Mutational analysis of a minibinder designed against an RlpA family protein

The target was a septal ring lytic transglycosylase of the RlpA family from Paenimyroides ceti, or possibly one domain of it. The site comprised a hydrophobic helix near the N terminus and a surface of mixed aromatic and charged residues.

Target sequence: MNLRYNPILLILISFIFIGCKSTQNKSKTSFKSEVFACYYHDKFNGRKTASGAKFSNHKLTAAHKTLAFGTKLRVTNVVNNKSVDVIVNDRGPFSKGLELDLSKKAFMKITDDKKHGRLKVTIEKLN

Starting binder, a three-helix design of 75 residues: MKEELIKEMRKEFEEFKKEFLKEMGKNIEKGDKELLKVQDEFADLIESYGDEDIRLELKFFPRELAREWHKLKNQ

All structures and effects on binding were assessed by calculation, and none was measured. Each step mutated the best design so far, called the parent, and was compared with it. Residues belong to the binder unless identified as the target's.

Step 1. E was mutated to Q at position 4, and A to Q at position 66. E4 in helix 1 had no stable target contact, while A66 in helix 3 rested against target R91. The variant was a much poorer predicted binder. Q4 remained unengaged and Q66 still met target R91, but L36 left target T66 and D40 lost its salt bridge to target K65. The larger residue at 66 may have displaced helix 2, although neither mutation was tested alone.

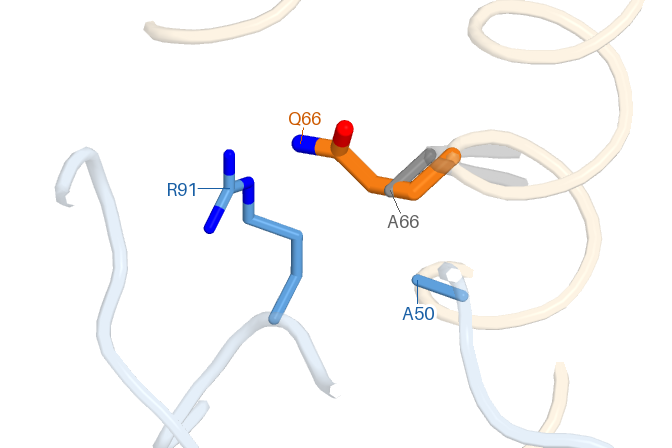
A to Q at position 66, with the old side chain in gray, the new one in orange, and target A50 and R91 in blue. Each close-up shows one of several predicted models, with close polar atoms joined by dashes; the description keeps to bonds found in a majority of the models.

Step 2. The mutations were M to L at position 9 and Q to M at position 39. M9 in helix 1 had touched target P7, and Q39 in helix 2 target F94. The calculation favored the pair, which became the parent. L9 only grazed target N6 and I8, whereas M39 lay against both R91 and F94 of the target. Methionine plausibly suited the aromatic ring and arginine's aliphatic stem better than a polar amide did, but its contribution was not isolated.

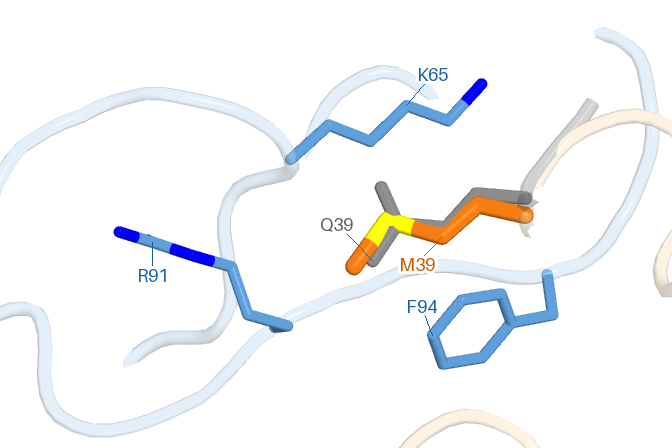
Q to M at position 39, with target K65, R91 and F94.

Step 3. Helix 3 received P to I at position 62 and R to K at position 63. Both old residues had contacted target F94, and R63 had also touched target F44 and formed salt bridges with target D90 and D101. This was a better predicted binder and was carried forward. I62 kept the proline's contact, while K63 gave up only target D101 and hydrogen-bonded to the backbone of target R91. Nearby, D53 gained a salt bridge to target K43. Removing proline may have regularized the helix, though either mutation could have been responsible.

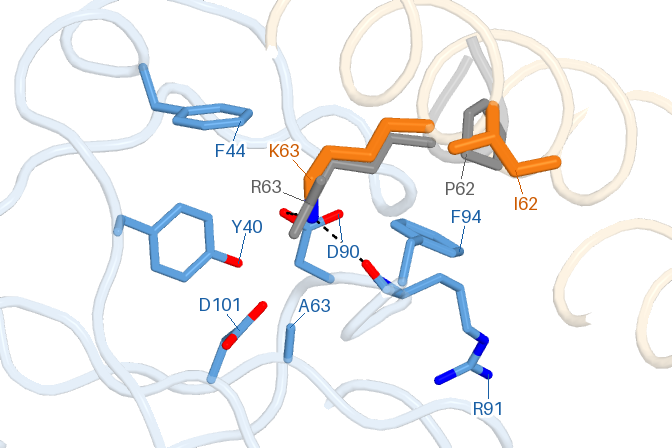
P to I at position 62 and R to K at position 63, with target F44, D90, R91, F94 and D101.

Step 4. Y to F at position 49, a loop site without steady target contacts, accompanied I to P at position 62 and K to R at position 63. I62 and K63 had shared target F94, with K63 also paired to target D90. The combination was disfavored. F49 stayed unengaged and R63 regained target D101, but the bridge from D53 to target K43 disappeared. R63 also bonded to the backbone of target R91, so that bond alone was unlikely to explain the preceding gain.

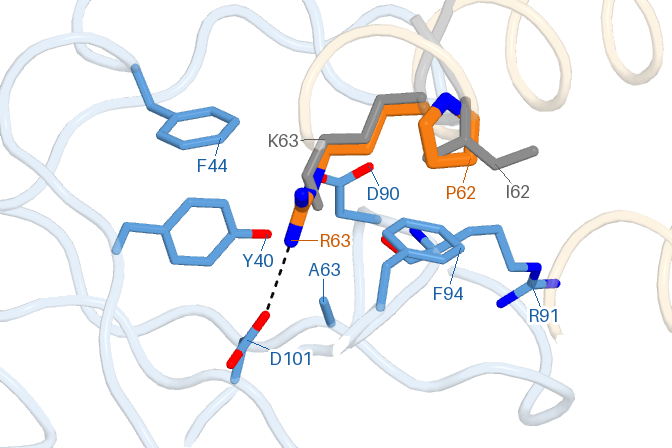
I to P at position 62 and K to R at position 63, with target F44, D90, R91, F94 and D101.

Step 5. L was changed to M at position 9, and L to Q at position 36. These leucines had touched target I8 and T66, respectively. A poorer predicted binder resulted. M9 retained target I8 and Q36 hydrogen-bonded to the backbone of target K65, but the binder shifted and D40 lost its bridge to that lysine. The new bond apparently did not compensate for the lost packing and charge pair.

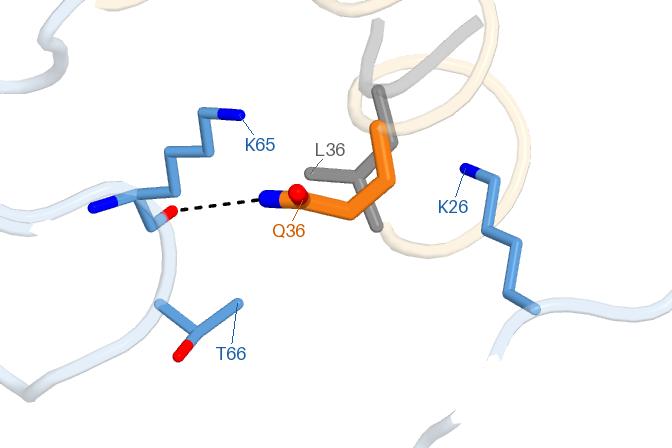
L to Q at position 36, with target K26, K65 and T66.

Step 6. Helix 3 received L to I at position 56, K to M at position 59, and F to L at position 60. All three had contacted target F44, with L56 also reaching target H41 and K43, and F60 target R47. The variant was favored by the calculation and became the parent. Those contacts persisted, M59 added target F94, and E52 met target H41. Together, the aliphatic side chains may have fitted the two target phenylalanines more closely.

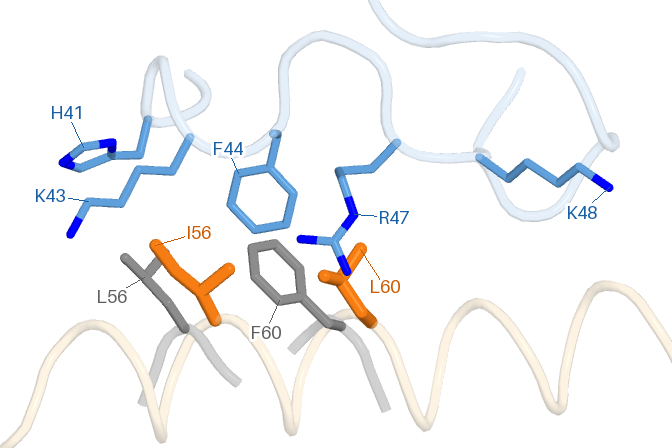
L to I at position 56 and F to L at position 60, with target H41, K43, F44 and R47.

Step 7. This step combined E to Q at position 12, I to T at position 56, and F to Y at position 61. E12 had touched target N6 and I8, I56 target H41, K43 and F44, and F61 target I8. The calculation disfavored the set. The binder moved, placing Q12 against target L9 and leaving Y61 without a stable partner. T56 hydrogen-bonded to target K43 but lost target H41, and the D53 salt bridge broke. Greater polarity at positions 56 and 61 may have weakened the packing.

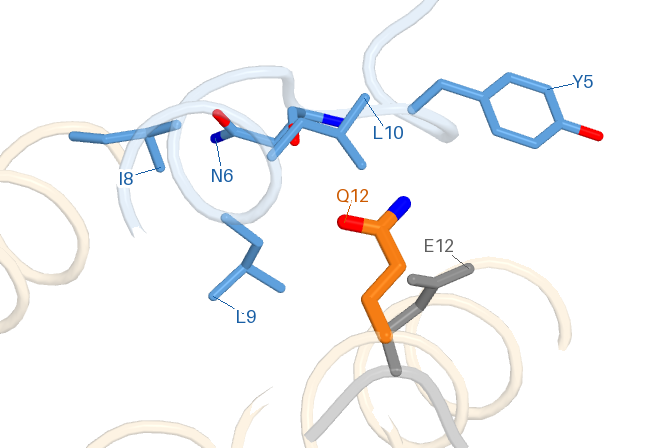
E to Q at position 12, with target N6, I8 and L9.

Step 8. Helix 2 received K to Q at position 33 and E to Q at position 41. K33 had no persistent contact, and E41 lay against target I11. Predicted binding was essentially unchanged, so the parent was retained. Q33 brushed target T23, while Q41 kept target I11 and hydrogen-bonded to target S14. That bond may merely have replaced one with water.

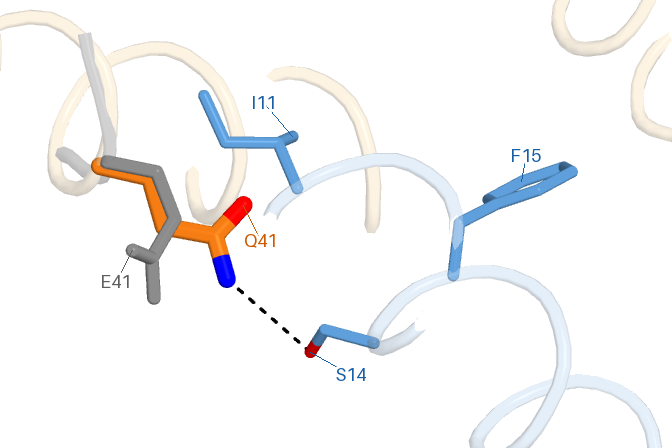
E to Q at position 41, with target I11, S14 and F15.

Step 9. M to F at position 39 was paired with K to R at position 63. M39 had contacted target K65, R91 and F94, and K63 target F44, D90, R91 and F94. The calculation showed no clear preference, and the parent stood. F39 preserved the methionine's contacts, while R63 exchanged target F44 for target Y40 and added a bridge to target D101. Both mutations may have been tolerated, or their effects may have cancelled.

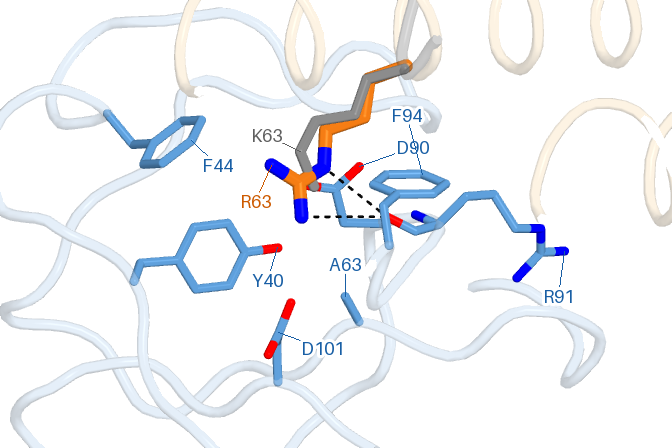
K to R at position 63, with target Y40, F44, D90 and D101.

Step 10. The mutations were M to N at position 39, I to K at position 56, and E to Y at position 57. M39 and I56 had packed around target F94 and F44, respectively, and E57 had formed a salt bridge with target R47. The variant was strongly disfavored. It could not be placed reliably, so its contacts were unknown. Possible causes included lost hydrophobic packing, the missing acid, and repulsion between K56 and target K43.

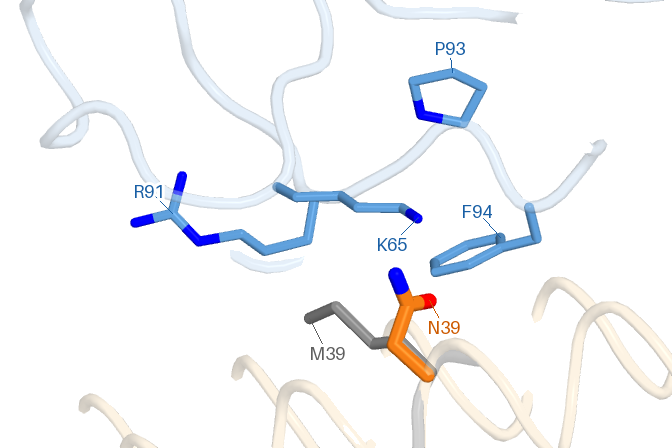
M to N at position 39, with the variant superimposed on the parent's pose beside target K65, R91, P93 and F94.

Step 11. L was mutated to F at position 60, and K to R at position 63. L60 had touched target F44 and R47, and K63 target F44, D90, R91 and F94. The result was a far poorer predicted binder. F60 kept the leucine's partners and R63 bridged to target D90 and D101, but M59 lost target F94 and E52 lost target H41. Since R63 had appeared without a net penalty in step 9, F60 or the two bulkier residues together may have crowded this patch.

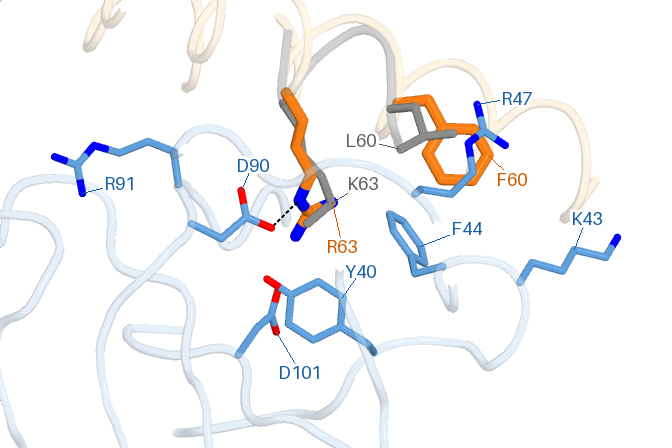
L to F at position 60 and K to R at position 63, with target Y40, F44, R47, D90 and D101.

Step 12. In helix 2, K was changed to R at position 37, and L to V at position 45. K37 had skimmed target C20, K21 and T23, and L45 had touched target P7. The variant was neither favored nor disfavored and was not kept. R37 lightly contacted target S14 and G19, V45 added target I11, and I46 reached target F94. The contacts did not explain why this extra packing brought no benefit.

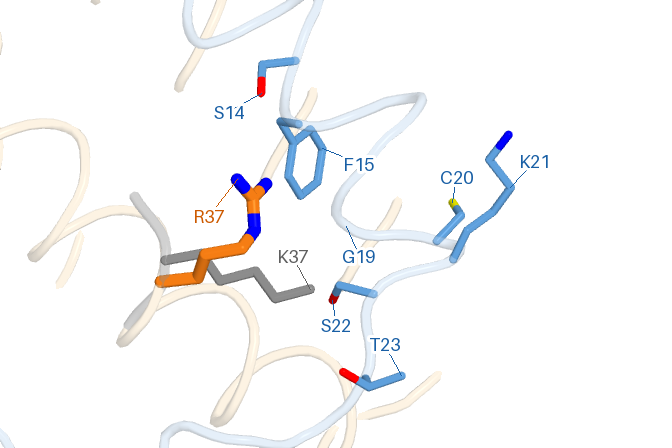
K to R at position 37, with target S14, G19, C20, K21 and T23.

Step 13. K to W at position 37 was combined with M to W at position 39 and F to N at position 61. K37 had made only glancing contacts, M39 had met target K65, R91 and F94, and F61 target I8. This design was a poorer predicted binder. W37 settled against target F15 and K21, but W39 lacked target R91, N61 was unengaged, and D40 lost its bridge to target K65. Excess bulk at 39 or loss of the nonpolar contact at 61 could have contributed.

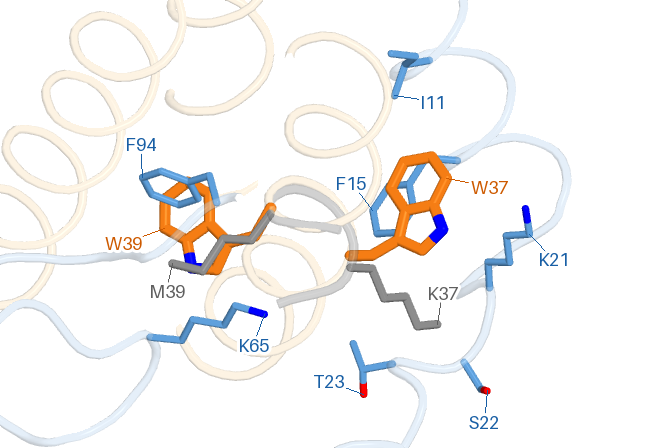
K to W at position 37 and M to W at position 39, with target F15, K21, K65 and F94.

Step 14. D was mutated to E at position 40, and R to I at position 67. D40 had paired with target K65, while R67 had lain along target K48, A50 and G52 and hydrogen-bonded to the backbone of target T49. The calculation strongly disfavored the variant and yielded no dependable binding geometry. Isoleucine's side chain could not supply that hydrogen bond, and the longer acid may have misaligned the salt bridge, but the effects were not separated.

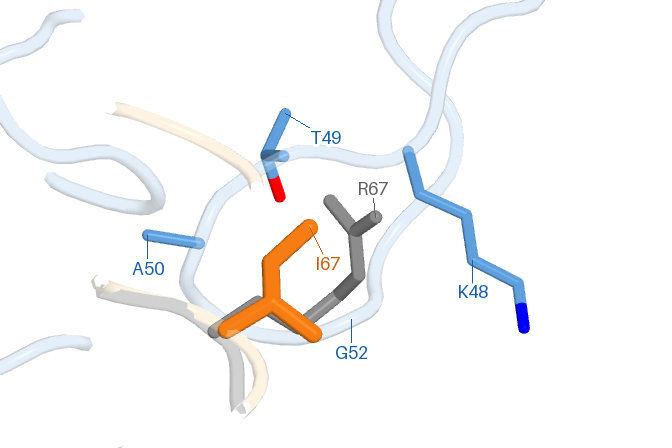
R to I at position 67, with target K48, T49, A50 and G52.

Step 15. The mutations were K to Y at position 37 and V to A at position 38. K37 had brushed the target loop around K21, and V38 had grazed target F15. Predicted binding was comparable to that of the parent, which was kept. Neither new residue made a lasting contact, suggesting that both positions were peripheral.

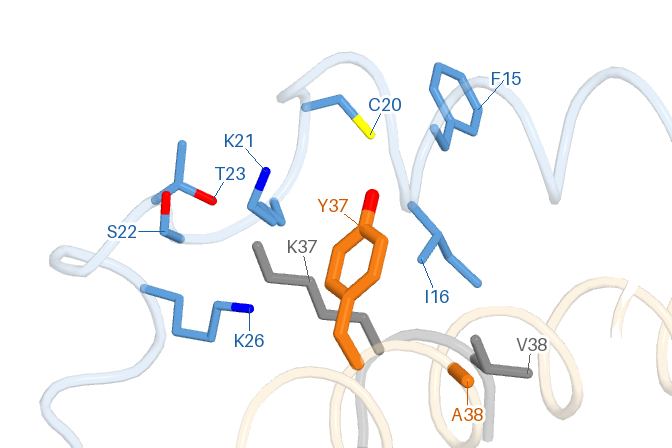
K to Y at position 37 and V to A at position 38, with target F15, C20, K21 and T23.

Step 16. E was changed to D at position 19, and E to A at position 41. E19 in helix 1 had scarcely reached target L12, and E41 had touched target I11. The calculation rated the variant about equal, leaving the parent in place. D19 had no steady partner, A41 met target F15, and F16 lost target I11. Together with step 8, this suggested that the charge at 41 was dispensable.

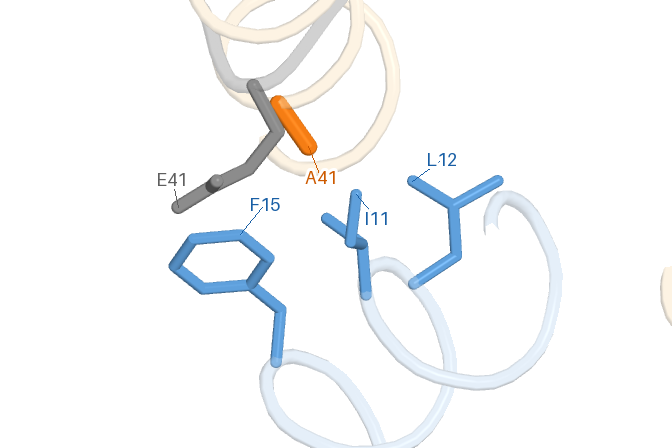
E to A at position 41, with target I11, L12 and F15.

The best design came from step 6 and was a far better predicted binder than the starting sequence. It carried L9, M39, I56, M59, L60, I62 and K63, and its interface was modelled with confidence.

Final sequence: MKEELIKELRKEFEEFKKEFLKEMGKNIEKGDKELLKVMDEFADLIESYGDEDIRIELMLFIKELAREWHKLKNQ

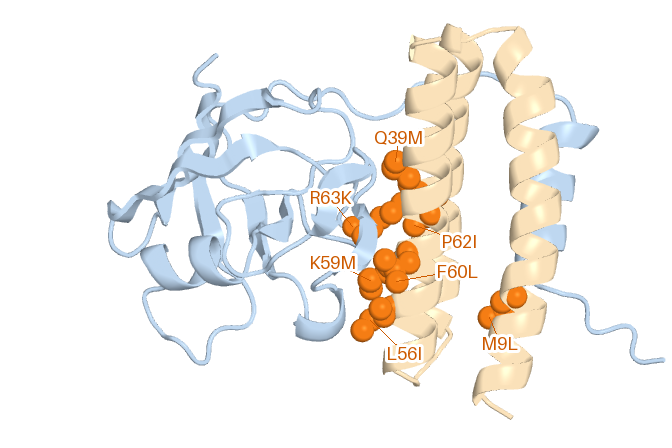
The final complex, with the target in pale blue, the binder in pale orange, and side chains that differ from the start as orange spheres.

The predictions favored nonpolar coverage of target F44 and F94, supplied by I56, M59, L60 and I62 in helix 3 and by M39 and A43 in helix 2. L9, F16, F42, L45 and F61 covered a second hydrophobic patch at target P7, I8, I11 and L12. Complementary charges surrounded this packing: D40, D44, D53 and E57 paired with target K65, K96, K43 and R47, respectively, and K63 with target D90. R67 donated a hydrogen bond to the backbone of target T49.

Because mutations were made in groups, preferences at single positions remained inferences. The calculations favored designs with aliphatic residues at 36, 56, 59, 60 and 62, methionine at 39 (with phenylalanine apparently tolerated), aspartate at 40, phenylalanine at 61, lysine at 63, alanine at 66 and arginine at 67. They disfavored variants that put more polar residues at 36, 39, 56 or 61, added bulk at 60 or 66, restored proline at 62, or lost the bridge from D40 to target K65. Extra contacts at the rim brought no predicted gain, so the results pointed toward preserving the two hydrophobic patches and the charge pairs around them.